Client: The target is a bacterial arsenate reductase (glutaredoxin). How does the starting minibinder sit on it?

Target sequence: MNTEFTLWHNPRCTKSRETLQILKDNNKNPIIREYLKDKPSESEIFNILELLKIDTNNKNEVLTIVRQKEKFWNSENIILSELSAKEIIEKLGEFPKGIQRPICIKNNTIAVIGRPPENILPLL

Starting binder: HSFSGMTPEELERYLKLFGETMRYFLRKYMRAMREYRETGSEEALEEAMRLFLKIRVLIMEELEDDDDEQ

Folding the sequences together gives this model.
């Protein structure tokens, strides 16, 4: 059966839980992708960027899905301002904790980041 | 500053990068809205709406450290 919704979900994240609740309140039963348990490949990250309508060659656009305030960037000596768009995508594959969440995917054709959670309302 | 655990140098790098990113999206949003106002293009309106949602993501990142770590 084709999946109407998939949610890239972190159960420890309030915005991710609130977004899931919006889907449930609207009688949607999304597939849950716990991307921190089963880290995405670089190919999967490129696909999610395409669904978000992000130009993968444009660093400003790629930074939309980067959690820039995560402490690990500095403890791993990664200076985001010095990286290219491609290098940032590679780092997100290496450190999936840096990926912004939640990401709500509709029909495998479009995605929206649920920050605030109400950003997903146009998909419903 | 209010950013937990950042040195002044780290904060300055963050704010510079965030500012560049926000300026990029605001410029594109304003361009798409101008095209919509001038031509009525549904495509331009759809693009503006997508950019608006991305701008909201960036605002939330700046204003809140909203990770519920337990």
């Amino acid at each position: 059966m084709n999946t109407e919704f998939t949610l890239w979900h972190n159960p420890r994240c309030t915005k991710s839980r609130e977004t899931l609740q919006i889907l449930k309140d609207n009688n949607k039963n999304p597939i849950i992708r716990e991307y921190l348990k089963d880290k995405p490949s670089e190919s999967e990250i490129f696909n999610i960027l395409e669904l978000l309508k992000i130009d993968t060659n444009n660093k400003n656009e790629v930074l939309t899905i980067v959690r820039q305030k995560e402490k690990f960037w500095n403890s791993e000596n990664i200076i985001l301002s010095e990286l290219s768009a491609k290098e940032i995508i590679e780092k997100l594959g290496e450190f999936p904790k840096g990926i912004q969440r939640p990401i709500c995917i509709k029909n495998n054709t479009i995605a929206v980041i649920g920050r605030p959670p109400e950003n997903i309302l146009p998909l419903l | 500053h209010s950013f937990s655990g950042m040195t002044p140098e780290e904060l300055e790098r963050y704010l510079k990068l965030f500012g560049e990113t926000m300026r990029y999206f605001l410029r594109k949003y304003m361009r798409a809205m101008r095209e919509y106002r001038e031509t009525g293009s549904e495509e331009a309106l759809e693009e503006a709406m997508r950019l608006f949602l991305k701008i909201r993501v960036l605002i939330m990142e700046e204003l809140e450290d909203d990770d519920d770590e337990q």

Consultant: Every structure and binding outcome here is a prediction, with no affinity measurement behind it. The binder's first helix lies against the target's N60, L63, Q68 and K69. Its second reaches the target's V112, I113, P116 and N119, and its acidic tail meets the target's K15, R67 and R101.

Client: The first mutant is Y14F, M60Q and E61D. Y14 rests on the target's Q68 and K69, M60 on its R115 and P116, and E61 hydrogen-bonds with its Q68 and K69. Does this weaken or strengthen binding?

Consultant: It weakens predicted binding sharply. F14 has no stable contact, and the binder's F3 and E10 lose theirs. Q60 adds the target's K15, while D61 trades the target's Q68 for Q100 and R115. The first helix seems to loosen, but no single mutation can be blamed.

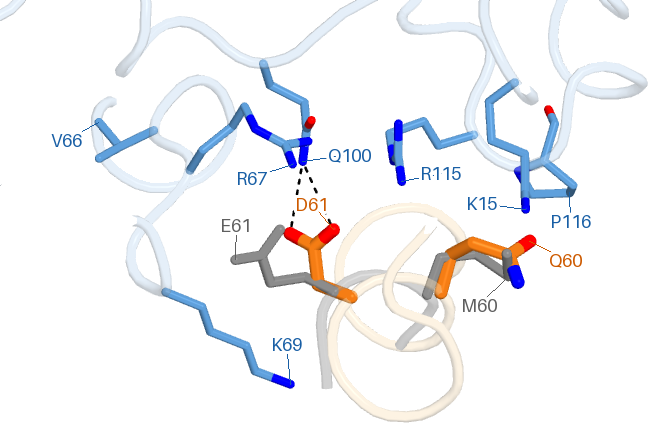
E61D and M60Q near the target's K15, K69, Q100 and R115, with old side chains gray, new ones orange and target residues blue. Only one of the repeated predictions is pictured each time, with dashes for its possible hydrogen bonds; the text goes by what most predictions agree on, which may be fewer bonds.

Client: Do F3A, Y14F and E20S cost us anything? F3 lies against the target's K69 alongside Y14, and E20 grazes its N60.

Consultant: Yes, predicted binding falls. Neither A3 nor F14 holds the target, and S20 remains peripheral. The binder's E10 leaves the target's N74, and its L17 leaves L63 and L80. Both aromatic contacts with the target's K69 are gone, which probably unsettles that end.

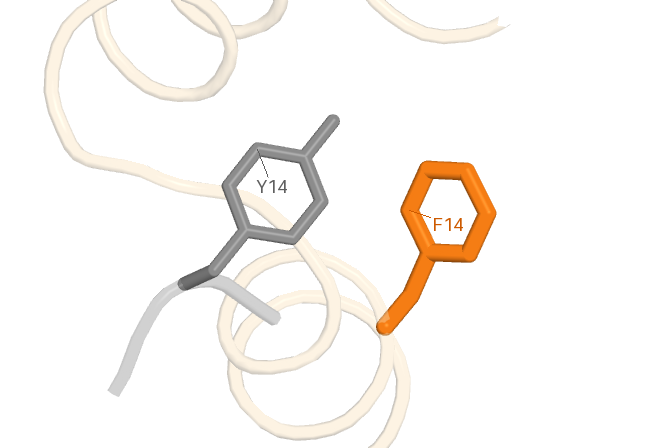
Y14F, with the old binder overlaid on the new pose and no target residue near enough to draw.

Client: F25 sits against the target's N60 and E61, and E64 pairs with its K15. Does the F25H, E64D mutant lose affinity?

Consultant: No, it gains predicted affinity and becomes the baseline. H25 hydrogen-bonds to the target's T64, and the shorter D64 keeps the salt bridge. A polar ring may suit this polar patch better, though either mutation could be responsible.

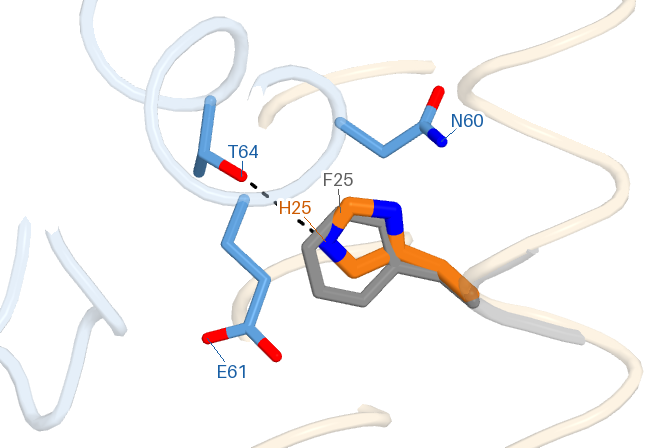
F25H beside the target's N60, E61 and T64.

Client: R50 leans on the target's K53, V57 on its I113, and E62's backbone bonds to its K69. Do R50S, V57L and E62D weaken or strengthen binding?

Consultant: They weaken it in the model. S50 scarcely reaches the target's K53, D62 keeps the backbone bond, and L57 spreads onto the target's T64, Q100 and R115. Leucine may crowd a space suited to valine, or the arginine may be missed.

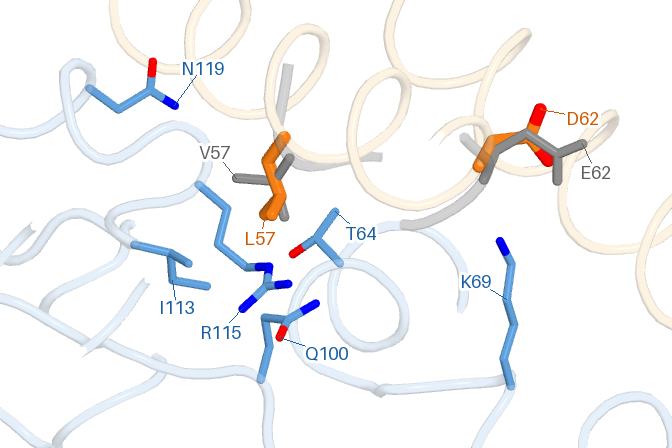
V57L and E62D among the target's T64, K69, Q100, I113 and R115.

Client: Do H25F, K54L and M60E cost us anything? H25 bonds to the target's T64, K54 to the backbone of its L52 and K53, and M60 covers its R115 and P116.

Consultant: Yes, a great deal of predicted binding. F25 packs without the hydrogen bond, and L54 only brushes the target's T64. E60 gains a salt bridge to the target's K15, but the binder's E10 and Y14 lose their contacts. The missing hydrogen bonds plausibly contribute.

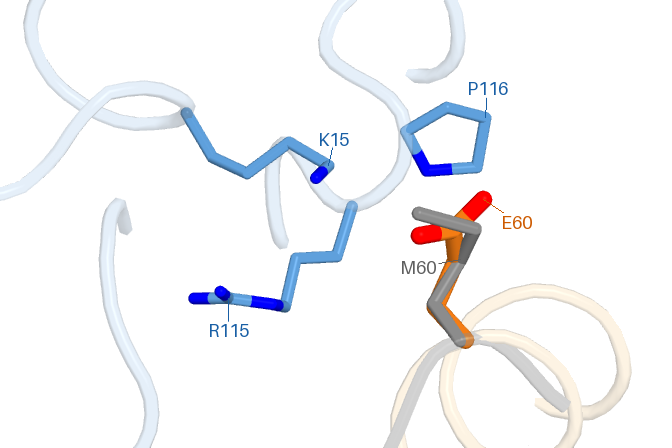
M60E beside the target's K15, R115 and P116.

Client: R56 lies on the target's P116 and bonds to its N119, while Y14 rests on its Q68 and K69. Does the Y14F, R56N mutant lose affinity?

Consultant: Yes, predicted affinity drops. N56 keeps both of arginine's partners, but F14 disengages, and the binder's E10 and L17 again shed contacts. That points toward Y14F, which removes only a hydroxyl.

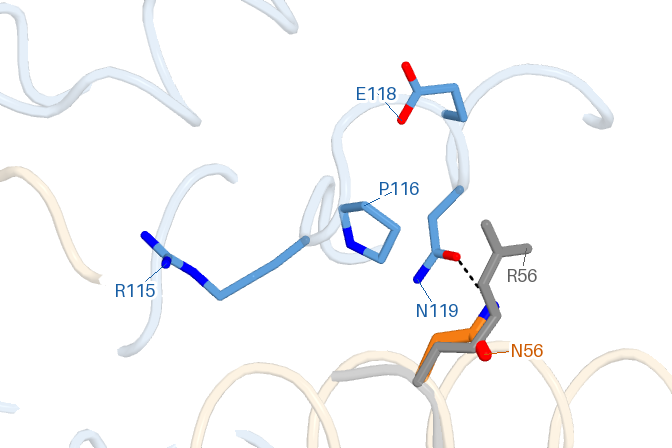
R56N near the target's R115, P116, E118 and N119.

Client: What about R13E with Y14F, weaker or stronger? Next to Y14's patch, R13 skims the target's N74, I79 and S81.

Consultant: Weaker, by prediction. Neither new residue holds the target, and the same losses recur at the binder's E10 and L17. Tyrosine's hydroxyl may help seat this helix on a polar surface, although no specific hydrogen bond shows up to explain it.

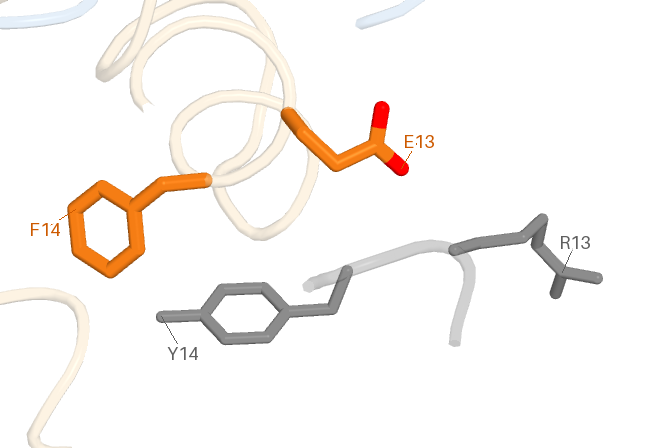
Y14F and R13E, with the old binder overlaid on the new pose and no target residue near enough to draw.

Client: K28 pairs with the target's E61, and L58 grazes its T64. The binder's own E61 bonds with the target's Q68, K69 and Q100. Do K28F, L58F and E61H cost us anything?

Consultant: Yes, predicted binding falls steeply. The mutant has no reliable placement, so its contacts can't be read. Removing a salt bridge and introducing bulky rings could each disrupt the fit.

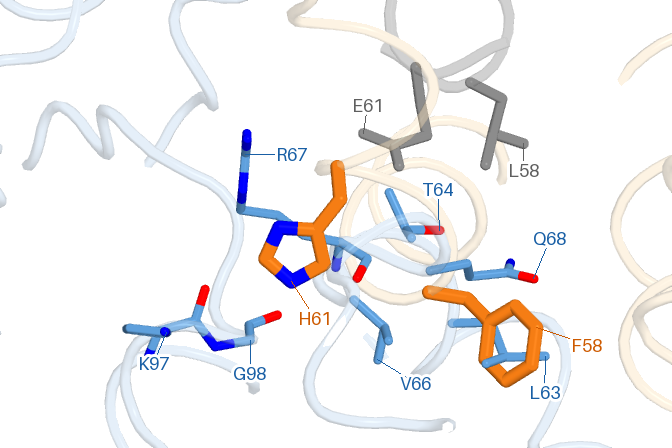
E61H and L58F overlaid on the earlier design's pose, near the target's L63, T64, R67 and Q68.

Client: Does the E61D, D67G mutant lose affinity? It shortens that same glutamate and removes an aspartate that pairs with the target's R67 but sits near its acidic E70.

Consultant: No, predicted affinity is about the same. D61 still bonds with the target's K69 and Q100. G67 makes little contact, but the binder's D68 picks up the target's R101, perhaps compensating. So aspartate can be tolerated at position 61.

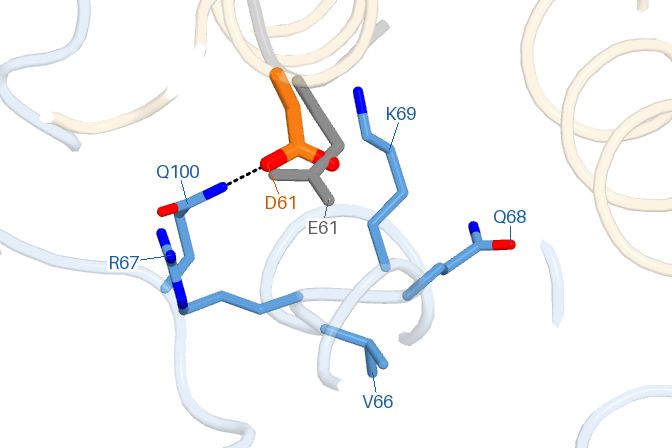
E61D near the target's R67, Q68, K69 and Q100.

Client: Now E61D joins L53K and D68F. L53 packs against the target's V112 and N119, and D68 touches its C13 and bonds to its T14. Does this weaken or strengthen binding?

Consultant: Predicted binding weakens greatly. K53 on the binder loses the target's V112, and F68 finds no lasting partner. D61 keeps the target's K69 and Q100 and adds R67. The likelier causes are a charge replacing hydrophobic packing and a ring replacing the tail's hydrogen bonds.

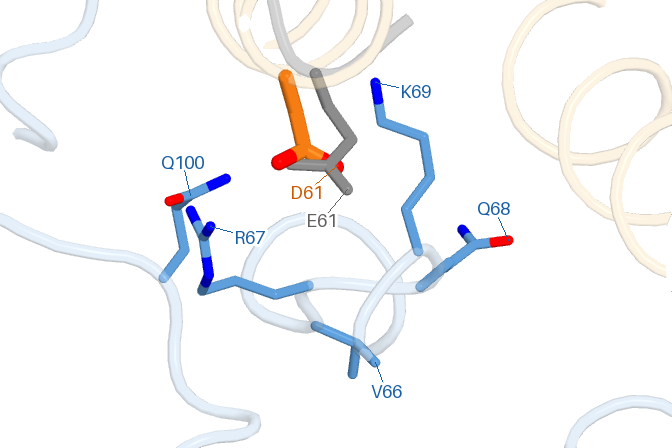
E61D beside the target's V66, R67, K69 and Q100.

Client: Do R13E and E69D cost us anything? R13 only skims the target around S81, and E69 has no stable contact.

Consultant: No cost; predicted binding roughly holds, and the baseline stays. E13 hydrogen-bonds to the target's S81, while D69 sits near its like-charged E70. These effects may be small or may cancel. This also makes Y14F the likelier cause when it accompanied R13E.

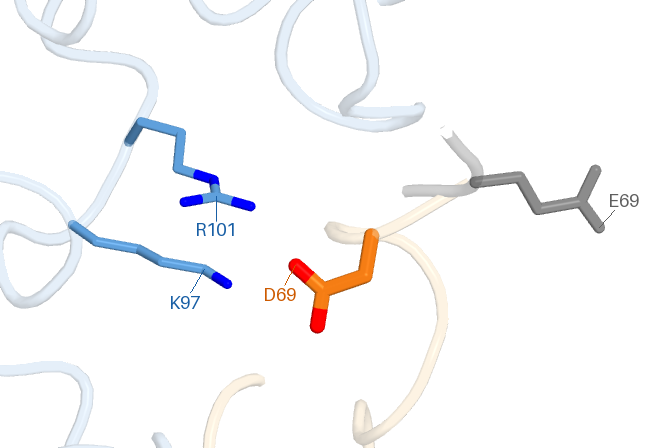
E69D near the target's K97 and R101, with the old binder overlaid on the new pose.

Client: M49 has no regular partner, while Y14 has the target's Q68 and K69. Does the Y14F, M49L mutant lose affinity?

Consultant: Yes, modelled affinity is lost. L49 reaches the target's P122, but F14 detaches and the binder's E10 and L17 lose contacts once more. The new packing apparently cannot offset a loosened first helix.

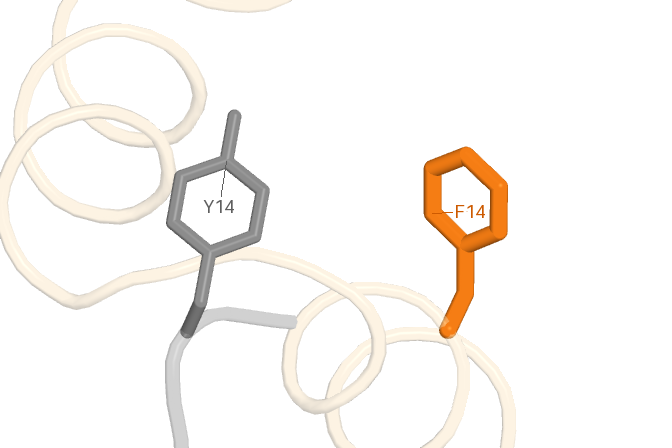
Y14F, with the old binder overlaid on the new pose and no target residue near enough to draw.

Client: F3 lies on the target's K69, F18 brushes its Q68, and K54 bonds to its L52 and K53 backbone. Do F3M, F18Q and K54M weaken or strengthen binding?

Consultant: Neither; predicted binding is about steady. M3 keeps the target's K69, Q18 hydrogen-bonds to its Q68, and M54 packs against its L52, I54 and T64. Lysine's hydrogen bonds therefore look replaceable, perhaps because methionine offers similar reach.

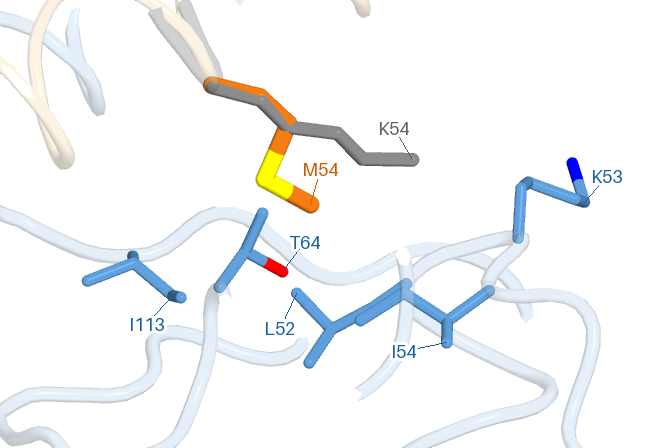
K54M among the target's L52, K53, I54, T64 and I113.

Client: Do R56Y, D67E and D68Y cost us anything? R56 holds the target's P116 and N119, D67 its R67, and D68 its C13 and T14.

Consultant: Yes, computed binding declines. Y56 keeps the packing but loses the hydrogen bond, E67 has no stable partner, and Y68 merely grazes the target's R12. Several polar links vanish together, and a ring again seems poorly suited to position 68.

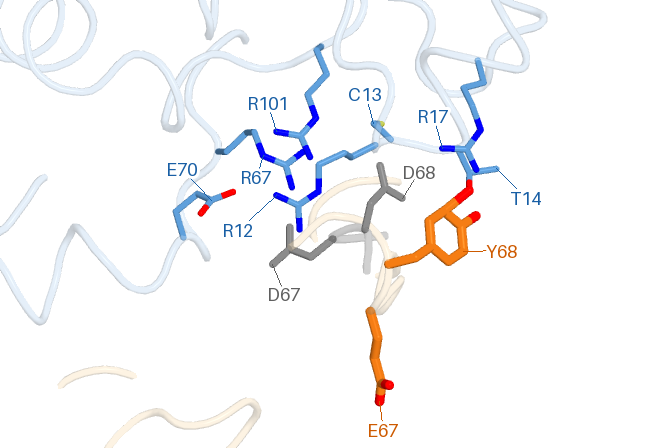
D68Y and D67E near the target's R12, C13, T14, R67 and R101.

Client: Y14 and E61 both engage the target's Q68 and K69, and K54 bonds to its L52 and K53. Does the Y14F, K54L, E61D mutant lose affinity?

Consultant: Yes, the predicted loss is large. F14 lets go, L54 touches only the target's T64, and D61 keeps only its backbone bond to the target's K69. Mutations tolerable elsewhere, such as E61D, may hurt when neighboring support goes too.

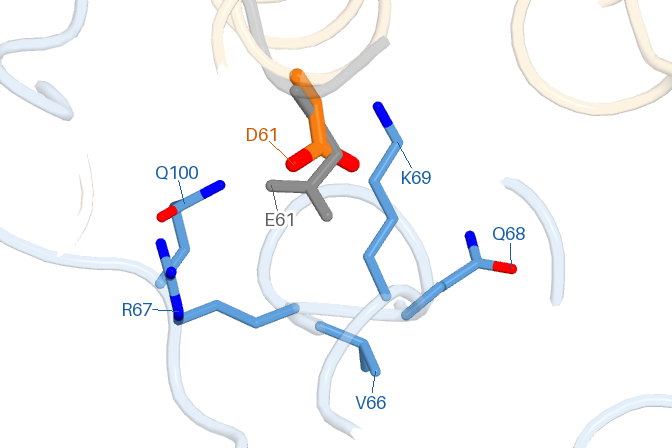
E61D near the target's V66, Q68, K69 and Q100.

Client: H1 and E69 have no stable contacts, and E62 bonds through its backbone to the target's K69. Do H1S, E62Y and E69D weaken or strengthen binding?

Consultant: They strengthen predicted binding, giving a new baseline. S1 stays free and Y62 keeps the backbone bond. D69 bonds with the target's R12 and pairs with its R17. The binder's D67 and D68 gain salt bridges to the target's R115 and R101 respectively, though its E61 loses the target's Q100. A better seated tail may explain the gain, but E69D brought none alongside R13E, so it can't take sole credit.

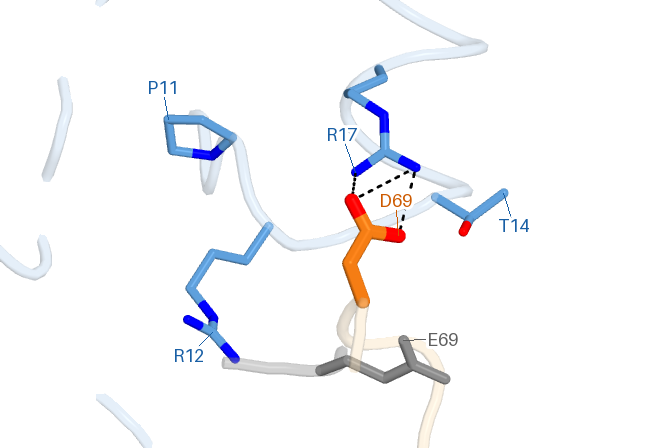
E69D beside the target's P11, R12, T14 and R17.

Client: Which design comes out best overall?

Consultant: That one, carrying H1S, F25H, E62Y, E64D and E69D, with a confidently predicted interface.

Final binder: SSFSGMTPEELERYLKLFGETMRYHLRKYMRAMREYRETGSEEALEEAMRLFLKIRVLIMEYLDDDDDDQ

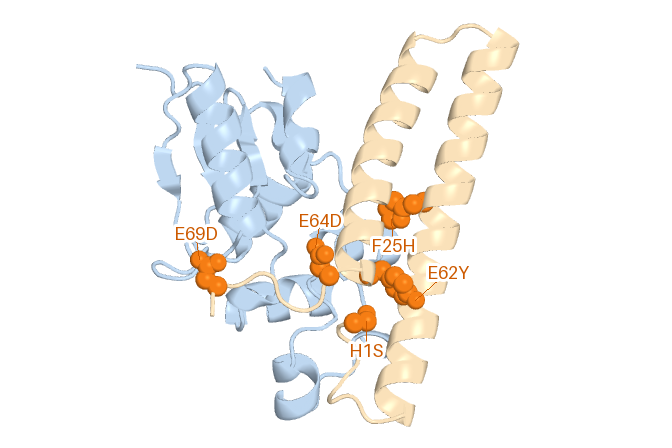
The final complex, with the target pale blue, the binder pale orange and side chains changed from the start as orange spheres.

Client: So what does this target want from a binder?

Consultant: On the binder's first helix, the predictions favor tyrosine at 14 against the target's Q68 and K69, supported by L17. They also favor histidine at 25 near the target's T64 and lysine at 28 opposite its E61.

On the second helix, they favor hydrophobic L53, V57 and M60 along the target's V112 to P116 stretch, a long lysine or methionine at 54, and an acid at 61. In the tail, they favor aspartates at 64 and 67 to 69, facing the target's K15, R17, R67, R101 and R115, though 67 can be spared.

They disfavor phenylalanine at 14 most consistently, and more tentatively lysine at 53, leucine at 54 and rings at 68. All of these were seen only alongside other mutations.